The target is regulatory protein zeste, from Endopterygota.

Target sequence (possibly a single domain): MDKDKSSAHYTEKEKMLLAQLIFEETAIENKKTGSTDLKEKAEAWERVTKKYTSQGLTPRTSKQLKKCWDNMKQR

Starting nanobody binder, numbered sequentially along the chain: QVQLQESGGGLVQTGGSLRLSCKASGRTSDILMLAWSRQAPGKQREFVASIGTLTRKTYYSGSVKGRFTVSRDNAKETVYLQMNDLKPEDSAVYYCAAKLLSNLNPDPNDYDYWGRGTQVTVSS

Structure prediction before any mutation:
Amino acid sequence: MDKDKSSAHYTEKEKMLLAQLIFEETAIENKKTGSTDLKEKAEAWERVTKKYTSQGLTPRTSKQLKKCWDNMKQR
Amino acid sequence: QVQLQESGGGLVQTGGSLRLSCKASGRTSDILMLAWSRQAPGKQREFVASIGTLTRKTYYSGSVKGRFTVSRDNAKETVYLQMNDLKPEDSAVYYCAAKLLSNLNPDPNDYDYWGRGTQVTVSS
Repeated sequence: MDKDKSSAHYTEKEKMLLAQLIFEETAIENKKTGSTDLKEKAEAWERVTKKYTSQGLTPRTSKQLKKCWDNMKQR
Repeated sequence: QVQLQESGGGLVQTGGSLRLSCKASGRTSDILMLAWSRQAPGKQREFVASIGTLTRKTYYSGSVKGRFTVSRDNAKETVYLQMNDLKPEDSAVYYCAAKLLSNLNPDPNDYDYWGRGTQVTVSS
């Protein structure tokens, strides 16, 4: 996978919006085990991506948003 | 640093209403969420309500849902808690709290700054 394509710069407002949307979706950071957890997480990420896109900012895919979130958690 | 200043507490009879205010000052641009919590004597502090600063999505504890409304005035950097149909069990010190972008802990009760609190007393 070409991961360098997903390293677009995010503004502080974009990071704020992403974090708020993720915390509104309890399934994304939920560490429960179970066969339905993957489906719930995928559906939650679809909702986050849809809400993010509706804000009229730079269009981002679910994959790009997931990578942004992973980077924010790293430092 | 963020400073939070609550106001609007007081004594009210059962069935009455109060409106609390919390003004945020200092470096407020990184605040993700603003919230209200409360603590009654001998009890642990409990979550009451929260609002996201960009999304404006609100959350309520089950004990206050339908009676309390949290809202925010962006221009004044103030969050409000409208408390209707008050009951004696709502008596507590009410605290305003803020969660910053730098704090990615997903615990919905984890906040970075807290106000001094304002007392709400509901008489029977």

All structures and binding outcomes here are computational predictions, and none has been measured.

## Step 1: T55Y and Y59H

Q: How do T55Y and Y59H together affect the binder's affinity for the target?

A: Predicted affinity decreases, and the starting design remains the running best. In the binder's CDR2 loop, T55 hydrogen-bonds to target Q20 and E24. Tyrosine reaches target L17 and K51 but keeps only the backbone bond to Q20, while H59 grazes the E24 that Y59 rested against. Binder T53 also loses a backbone bond to Q20. The lost bonds may outweigh the added contacts, though neither mutation can be blamed alone.

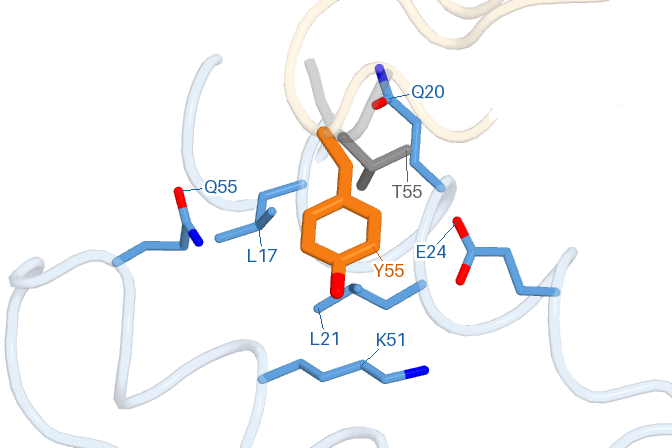
T55Y, with the old side chain in gray, the new one in orange, and target residues including L17, Q20, E24 and K51 in blue. These views use one predicted model apiece and draw its polar contacts as dashes; the description keeps to bonds found in a majority of the models.

## Step 2: T53N

Q: Does the T53N variant retain, exceed or fall short of the running best's binding?

A: It is predicted to fall short, and is dropped. T53, in CDR2, hydrogen-bonds to target Q20 through both backbone and side chain, whereas asparagine hardly reaches it. Binder L54 and T55 also lose packing on target Q20 and L21, respectively. Asparagine is polar too, but probably has the wrong shape here.

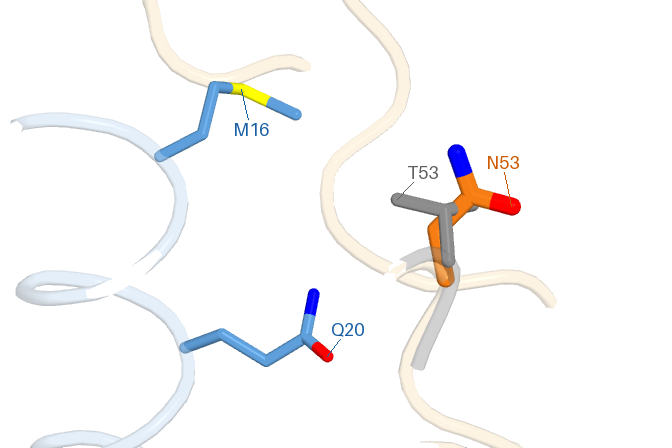
T53N beside target M16 and Q20.

## Step 3: L32Y and L101F

Q: Is combining L32Y and L101F deleterious to binding?

A: Yes, severely so in the prediction, and both are discarded. Binder L32, in CDR1, lies against target M16, A19, Q20 and F23, and L101, in CDR3, against K15 and M16. With aromatic rings at both positions, no reliable bound structure emerges. Crowding around M16 is plausible, but either mutation could be responsible.

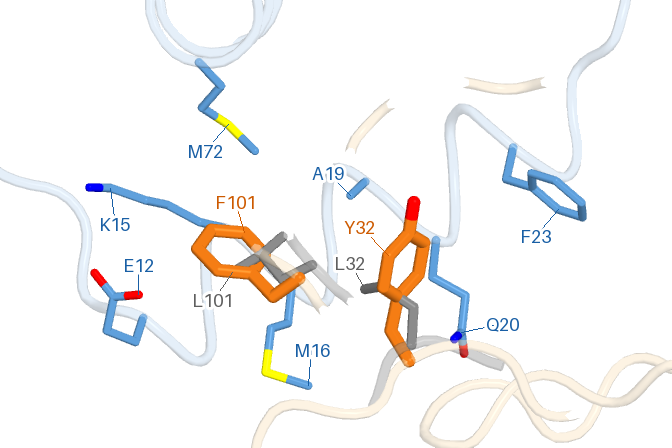
L32Y and L101F among target K15, M16, A19, Q20 and F23.

## Step 4: D30N and L104A

Q: What do D30N and L104A together do to affinity?

A: Predicted affinity drops sharply, so neither is kept. Binder D30, in CDR1, sits near the like-charged target E12, while L104, in CDR3, nestles against target F23, W69, M72 and K73. The variant cannot be placed on the target with confidence. Shrinking a leucine on such a hydrophobic patch is the likelier cause, although this step cannot separate the two.

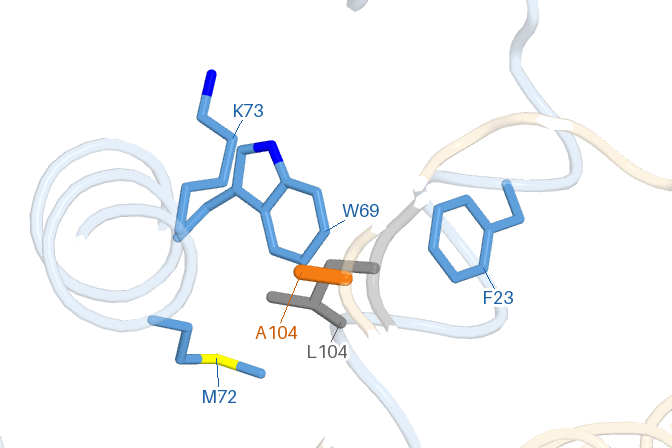
L104A with target F23, W69, M72 and K73.

## Step 5: L54I

Q: How does the L54I variant's binding compare with the running best's?

A: It is predicted to bind about as well, and the running best stands. At this CDR2 position, leucine and isoleucine both pack against target M16, L17 and Q20 and make a backbone hydrogen bond to Q20. The surface seems to accept either branching pattern.

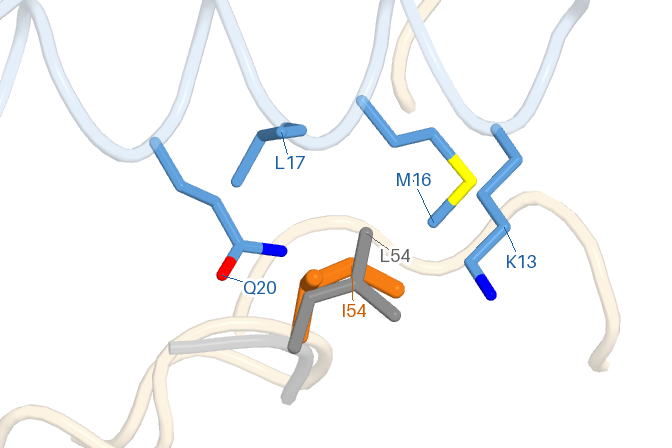
L54I beside target M16, L17 and Q20.

## Step 6: L32N

Q: Does L32N harm binding?

A: No, it is predicted to be neutral, and is not adopted. Asparagine gives up leucine's packing on target M16, A19 and F23, but keeps the backbone bond to Q20 and adds a side-chain one. Binder T55 also stops packing on target E24. The new hydrogen bond may roughly repay the lost contact.

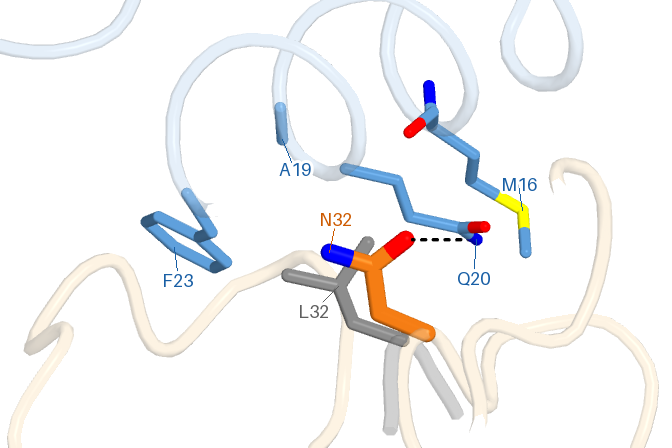
L32N with target M16, A19, Q20 and F23.

## Step 7: L104W

Q: What effect does L104W have on affinity?

A: Computed affinity falls steeply, and the binder keeps L104. Leucine fits against target F23, W69, M72 and K73, but tryptophan yields no dependable model of the complex. Being hydrophobic is apparently not enough here, and the large double ring probably lacks room.

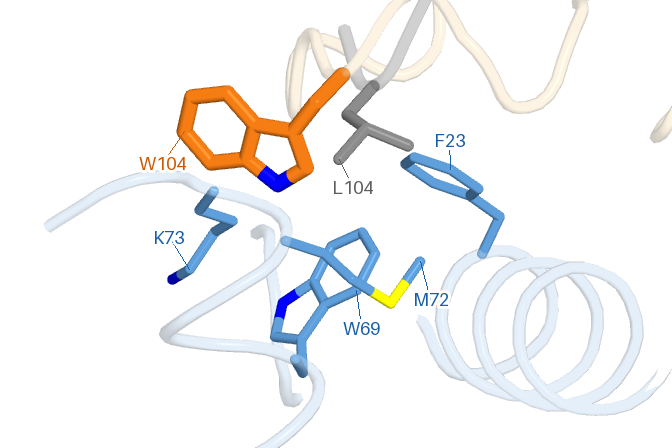
L104W with target F23, W69, M72 and K73.

## Step 8: L32N and L54I

Q: Does a variant with both L32N and L54I match, exceed or fall short of the running best?

A: It exceeds it in predicted binding and becomes the new running best. Binder N32 makes both hydrogen bonds to target Q20 and now also packs on M16, while I54 keeps leucine's contacts. Binder T55 loses its hold on target E24, and P106 its contact with E29. Each mutation was neutral alone, so the gain belongs to the pair, perhaps through a better joint fit around M16 and Q20.

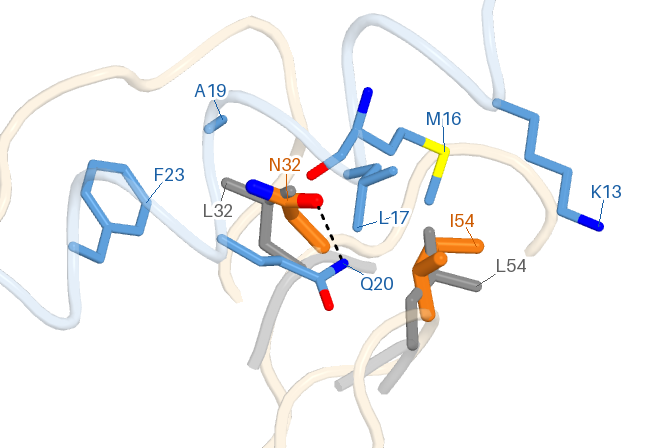
L32N and L54I around target M16, L17 and Q20.

## Step 9: I54Q

Q: Is I54Q deleterious to binding?

A: Yes, the predicted loss is large, and I54 stays. Glutamine touches the same target residues, M16, L17 and Q20, and keeps the backbone bond, so the contacts alone do not explain it. A likely reason is that pressing a polar amide against methionine and leucine costs it water without offering a new partner.

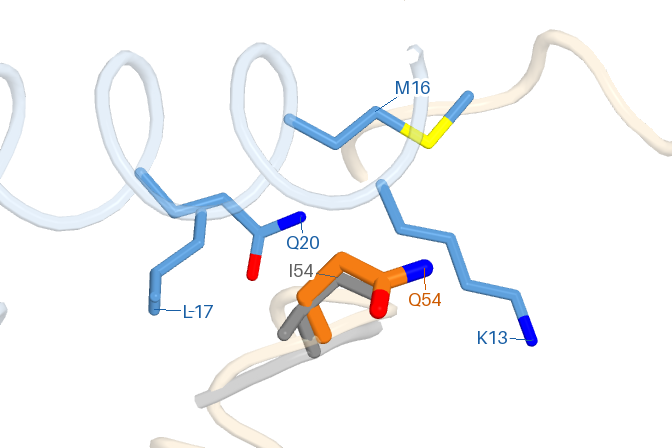
I54Q beside target M16, L17 and Q20.

## Step 10: L104P

Q: How does L104P change affinity?

A: Predicted affinity decreases greatly, and the mutation is rejected. In the running best, L104 rests on target W69, M72 and K73, but with proline the binding arrangement becomes uncertain. Proline is shorter and constrains the backbone, so it may both underfill the site and distort CDR3. Together with tryptophan's result, this suggests a need for something close to leucine's shape.

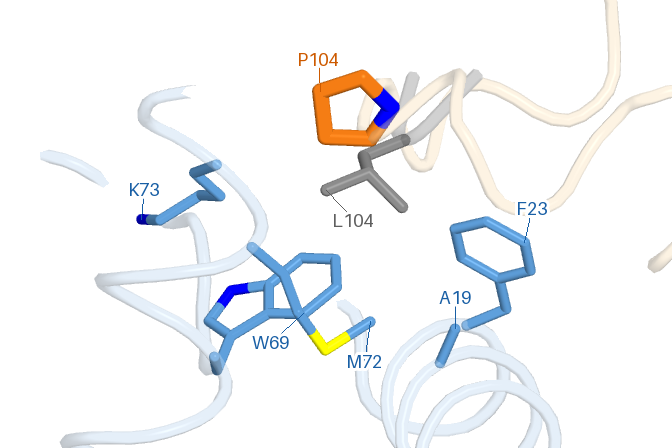
L104P with target F23, W69, M72 and K73.

## Step 11: N105R

Q: Does the N105R variant bind better than, worse than or like the running best?

A: Predicted binding is much the same, and N105 stays. This CDR3 residue only brushes target F23, whether it is asparagine or arginine. The added length and charge seem to find nothing to engage.

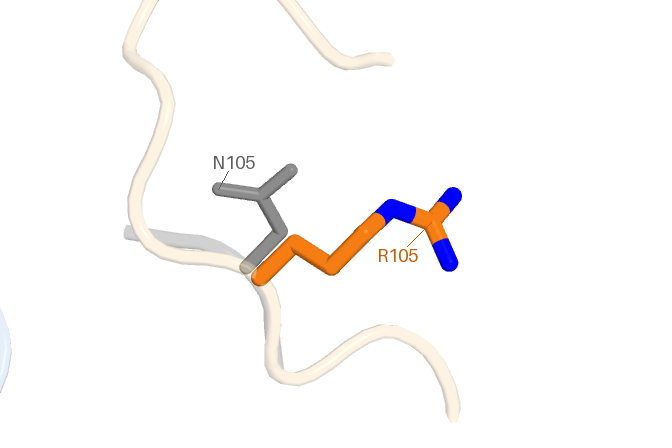
N105R, with no target residue near enough to be drawn.

## Step 12: L100R

Q: Does L100R hurt binding?

A: No, it is predicted to be advantageous, and joins the running best. Neither leucine nor arginine makes lasting contact with the target from this CDR3 position, so contacts do not account for the gain. An indirect effect on the loop, which carries binder L101 and L104, is possible.

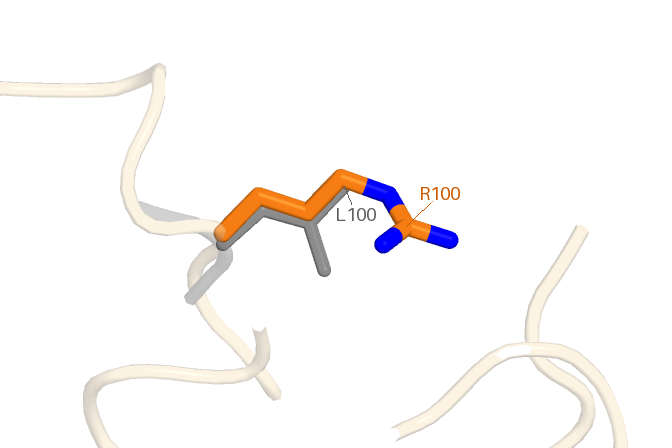
L100R, with no target residue close enough to appear.

## Step 13: D30E

Q: What does D30E do to affinity?

A: Modelled affinity decreases, so D30 is kept. Aspartate sits close to the negative charge of target E12, while the longer glutamate no longer does and just grazes M16. Escaping a like charge might be expected to help, and these contacts leave the loss unexplained.

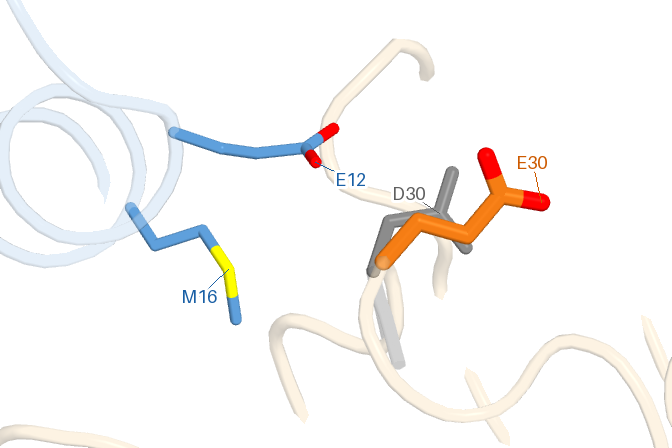
D30E near target E12 and M16.

## Step 14: I54L

Q: Does the I54L variant retain, exceed or fall short of the running best's binding?

A: It is predicted to retain it, and the running best keeps I54. Restoring leucine drops a contact that isoleucine now makes with target K13, but preserves those with M16, L17 and Q20. Hydrophobic character seems to matter more here than the choice of isomer.

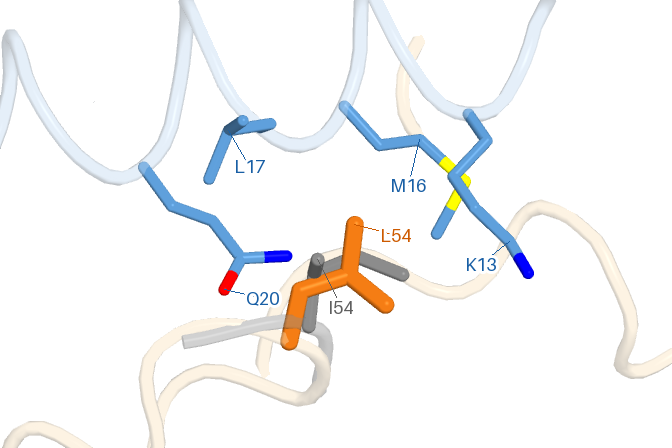
I54L with target K13, M16, L17 and Q20.

## Step 15: G52A

Q: Is G52A detrimental to binding?

A: No, predicted binding improves, and A52 enters the running best. Glycine at this CDR2 position scarcely meets target Q20, whereas alanine packs against it. Binder T55 gives up its side-chain hydrogen bond and packing with Q20, and I54 its contact with target K13. The new methyl group may fill a small gap, and could also steady the loop, since alanine is less flexible than glycine.

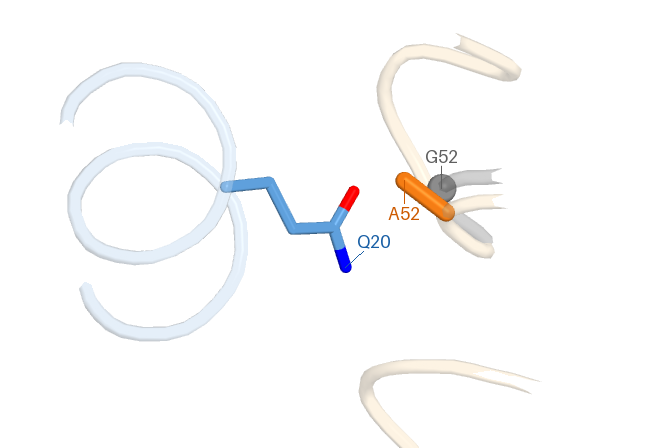
G52A beside target Q20.

## Step 16: K57G

Q: How does K57G affect affinity?

A: Computed affinity decreases, and K57 stays. This CDR2 lysine lies against target E24, and glycine loses the contact. Binder Y59 gains a hydrogen bond to E24, apparently not enough to compensate. Lysine's reach and positive charge probably suit this acidic spot, though glycine may also loosen the backbone.

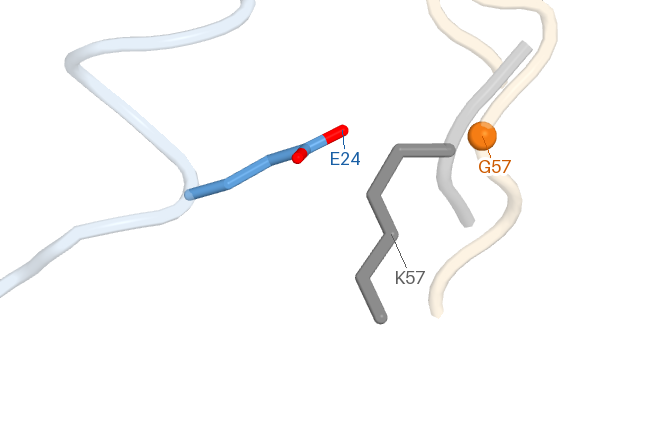
K57G near target E24.

## Step 17: D30N

Q: How does D30N alone compare with the running best in binding?

A: The two are predicted to be about level, so D30 remains. Asparagine removes the charge next to target E12 and only lightly touches E12 and M16, suggesting that the repulsion costs little. This also points to L104A as the problem in step 4, although the surrounding design has since changed.

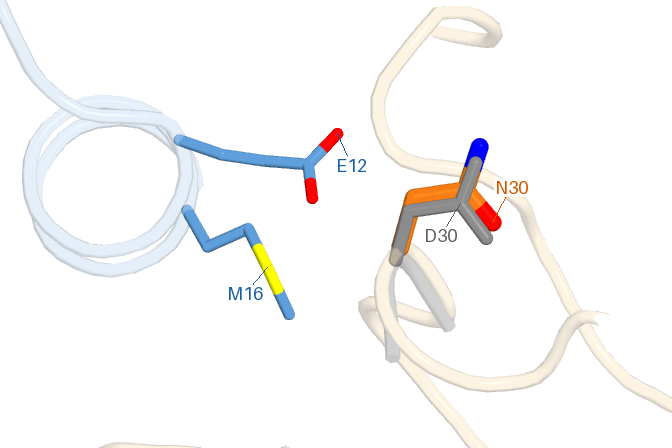
D30N near target E12 and M16.

## Step 18: N32L

Q: Is N32L deleterious to binding?

A: No, its predicted effect is neutral, and N32 is kept. Leucine gives up the side-chain hydrogen bond to target Q20 and regains packing on A19 and F23. Binder M33 also picks up target F23, and I54 picks up K13. As in step 6, the polar and hydrophobic options seem to balance.

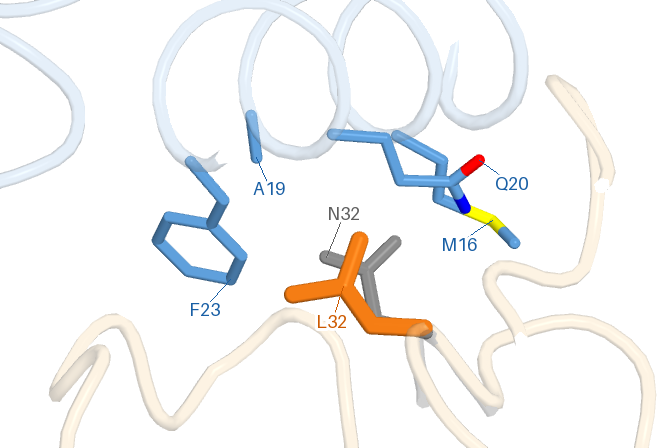
N32L with target M16, A19, Q20 and F23.

## Step 19: T55M

Q: What effect does T55M have on affinity?

A: Predicted affinity decreases, and the running best is unchanged. Methionine keeps the backbone bond to target Q20 and packs on Q20 and L21, but loses the hydrogen bond to E24 that threonine makes in this design. New links to E24, a salt bridge from binder K57 and a hydrogen bond from Y59, do not rescue it. As with tyrosine in step 1, a larger residue may fit less well than compact, polar threonine.

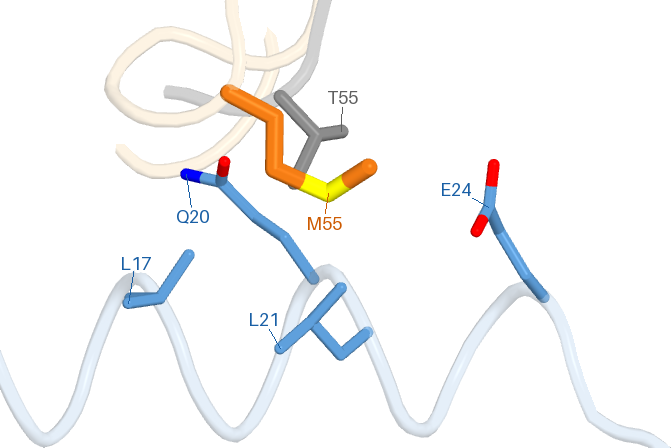
T55M with target L17, Q20, L21 and E24.

## What the target wants

The overall best design comes from step 15 and carries L32N, G52A, L54I and L100R. It is predicted to bind far better than the starting design, with a confidently modelled interface.

Final sequence: QVQLQESGGGLVQTGGSLRLSCKASGRTSDINMLAWSRQAPGKQREFVASIATITRKTYYSGSVKGRFTVSRDNAKETVYLQMNDLKPEDSAVYYCAAKRLSNLNPDPNDYDYWGRGTQVTVSS

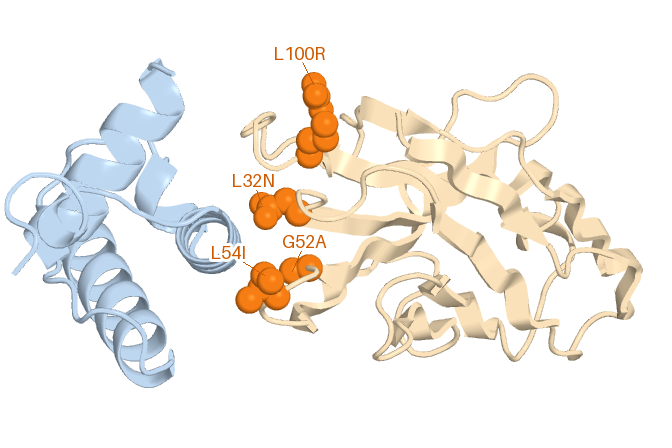
The whole final complex, with the target in pale blue, the binder in pale orange and the side chains that differ from the start as orange spheres.

The predictions favor a binder that closely surrounds target Q20, using positions 32 and 52 to 55. They prefer alanine to glycine at 52, threonine at 53 and 55, and isoleucine or leucine at 54, against target M16 and L17. Position 32 accepts asparagine or leucine, and K57 is worth keeping beside target E24.

In CDR3, they favor leucine at 104, against target W69, M72 and K73, while binder L101 covers target K15 and M16, and P106 rests on F23. Arginine is preferred to leucine at 100 for reasons the contacts do not reveal. Adding a charge at 105 or removing one at 30 makes little difference.

The largest predicted losses argue against replacing L104, putting polar glutamine at 54, or placing aromatic rings at 32 and 101 together. The predictions also disfavor bulkier residues at 55, asparagine at 53, glycine at 57 and glutamate at 30.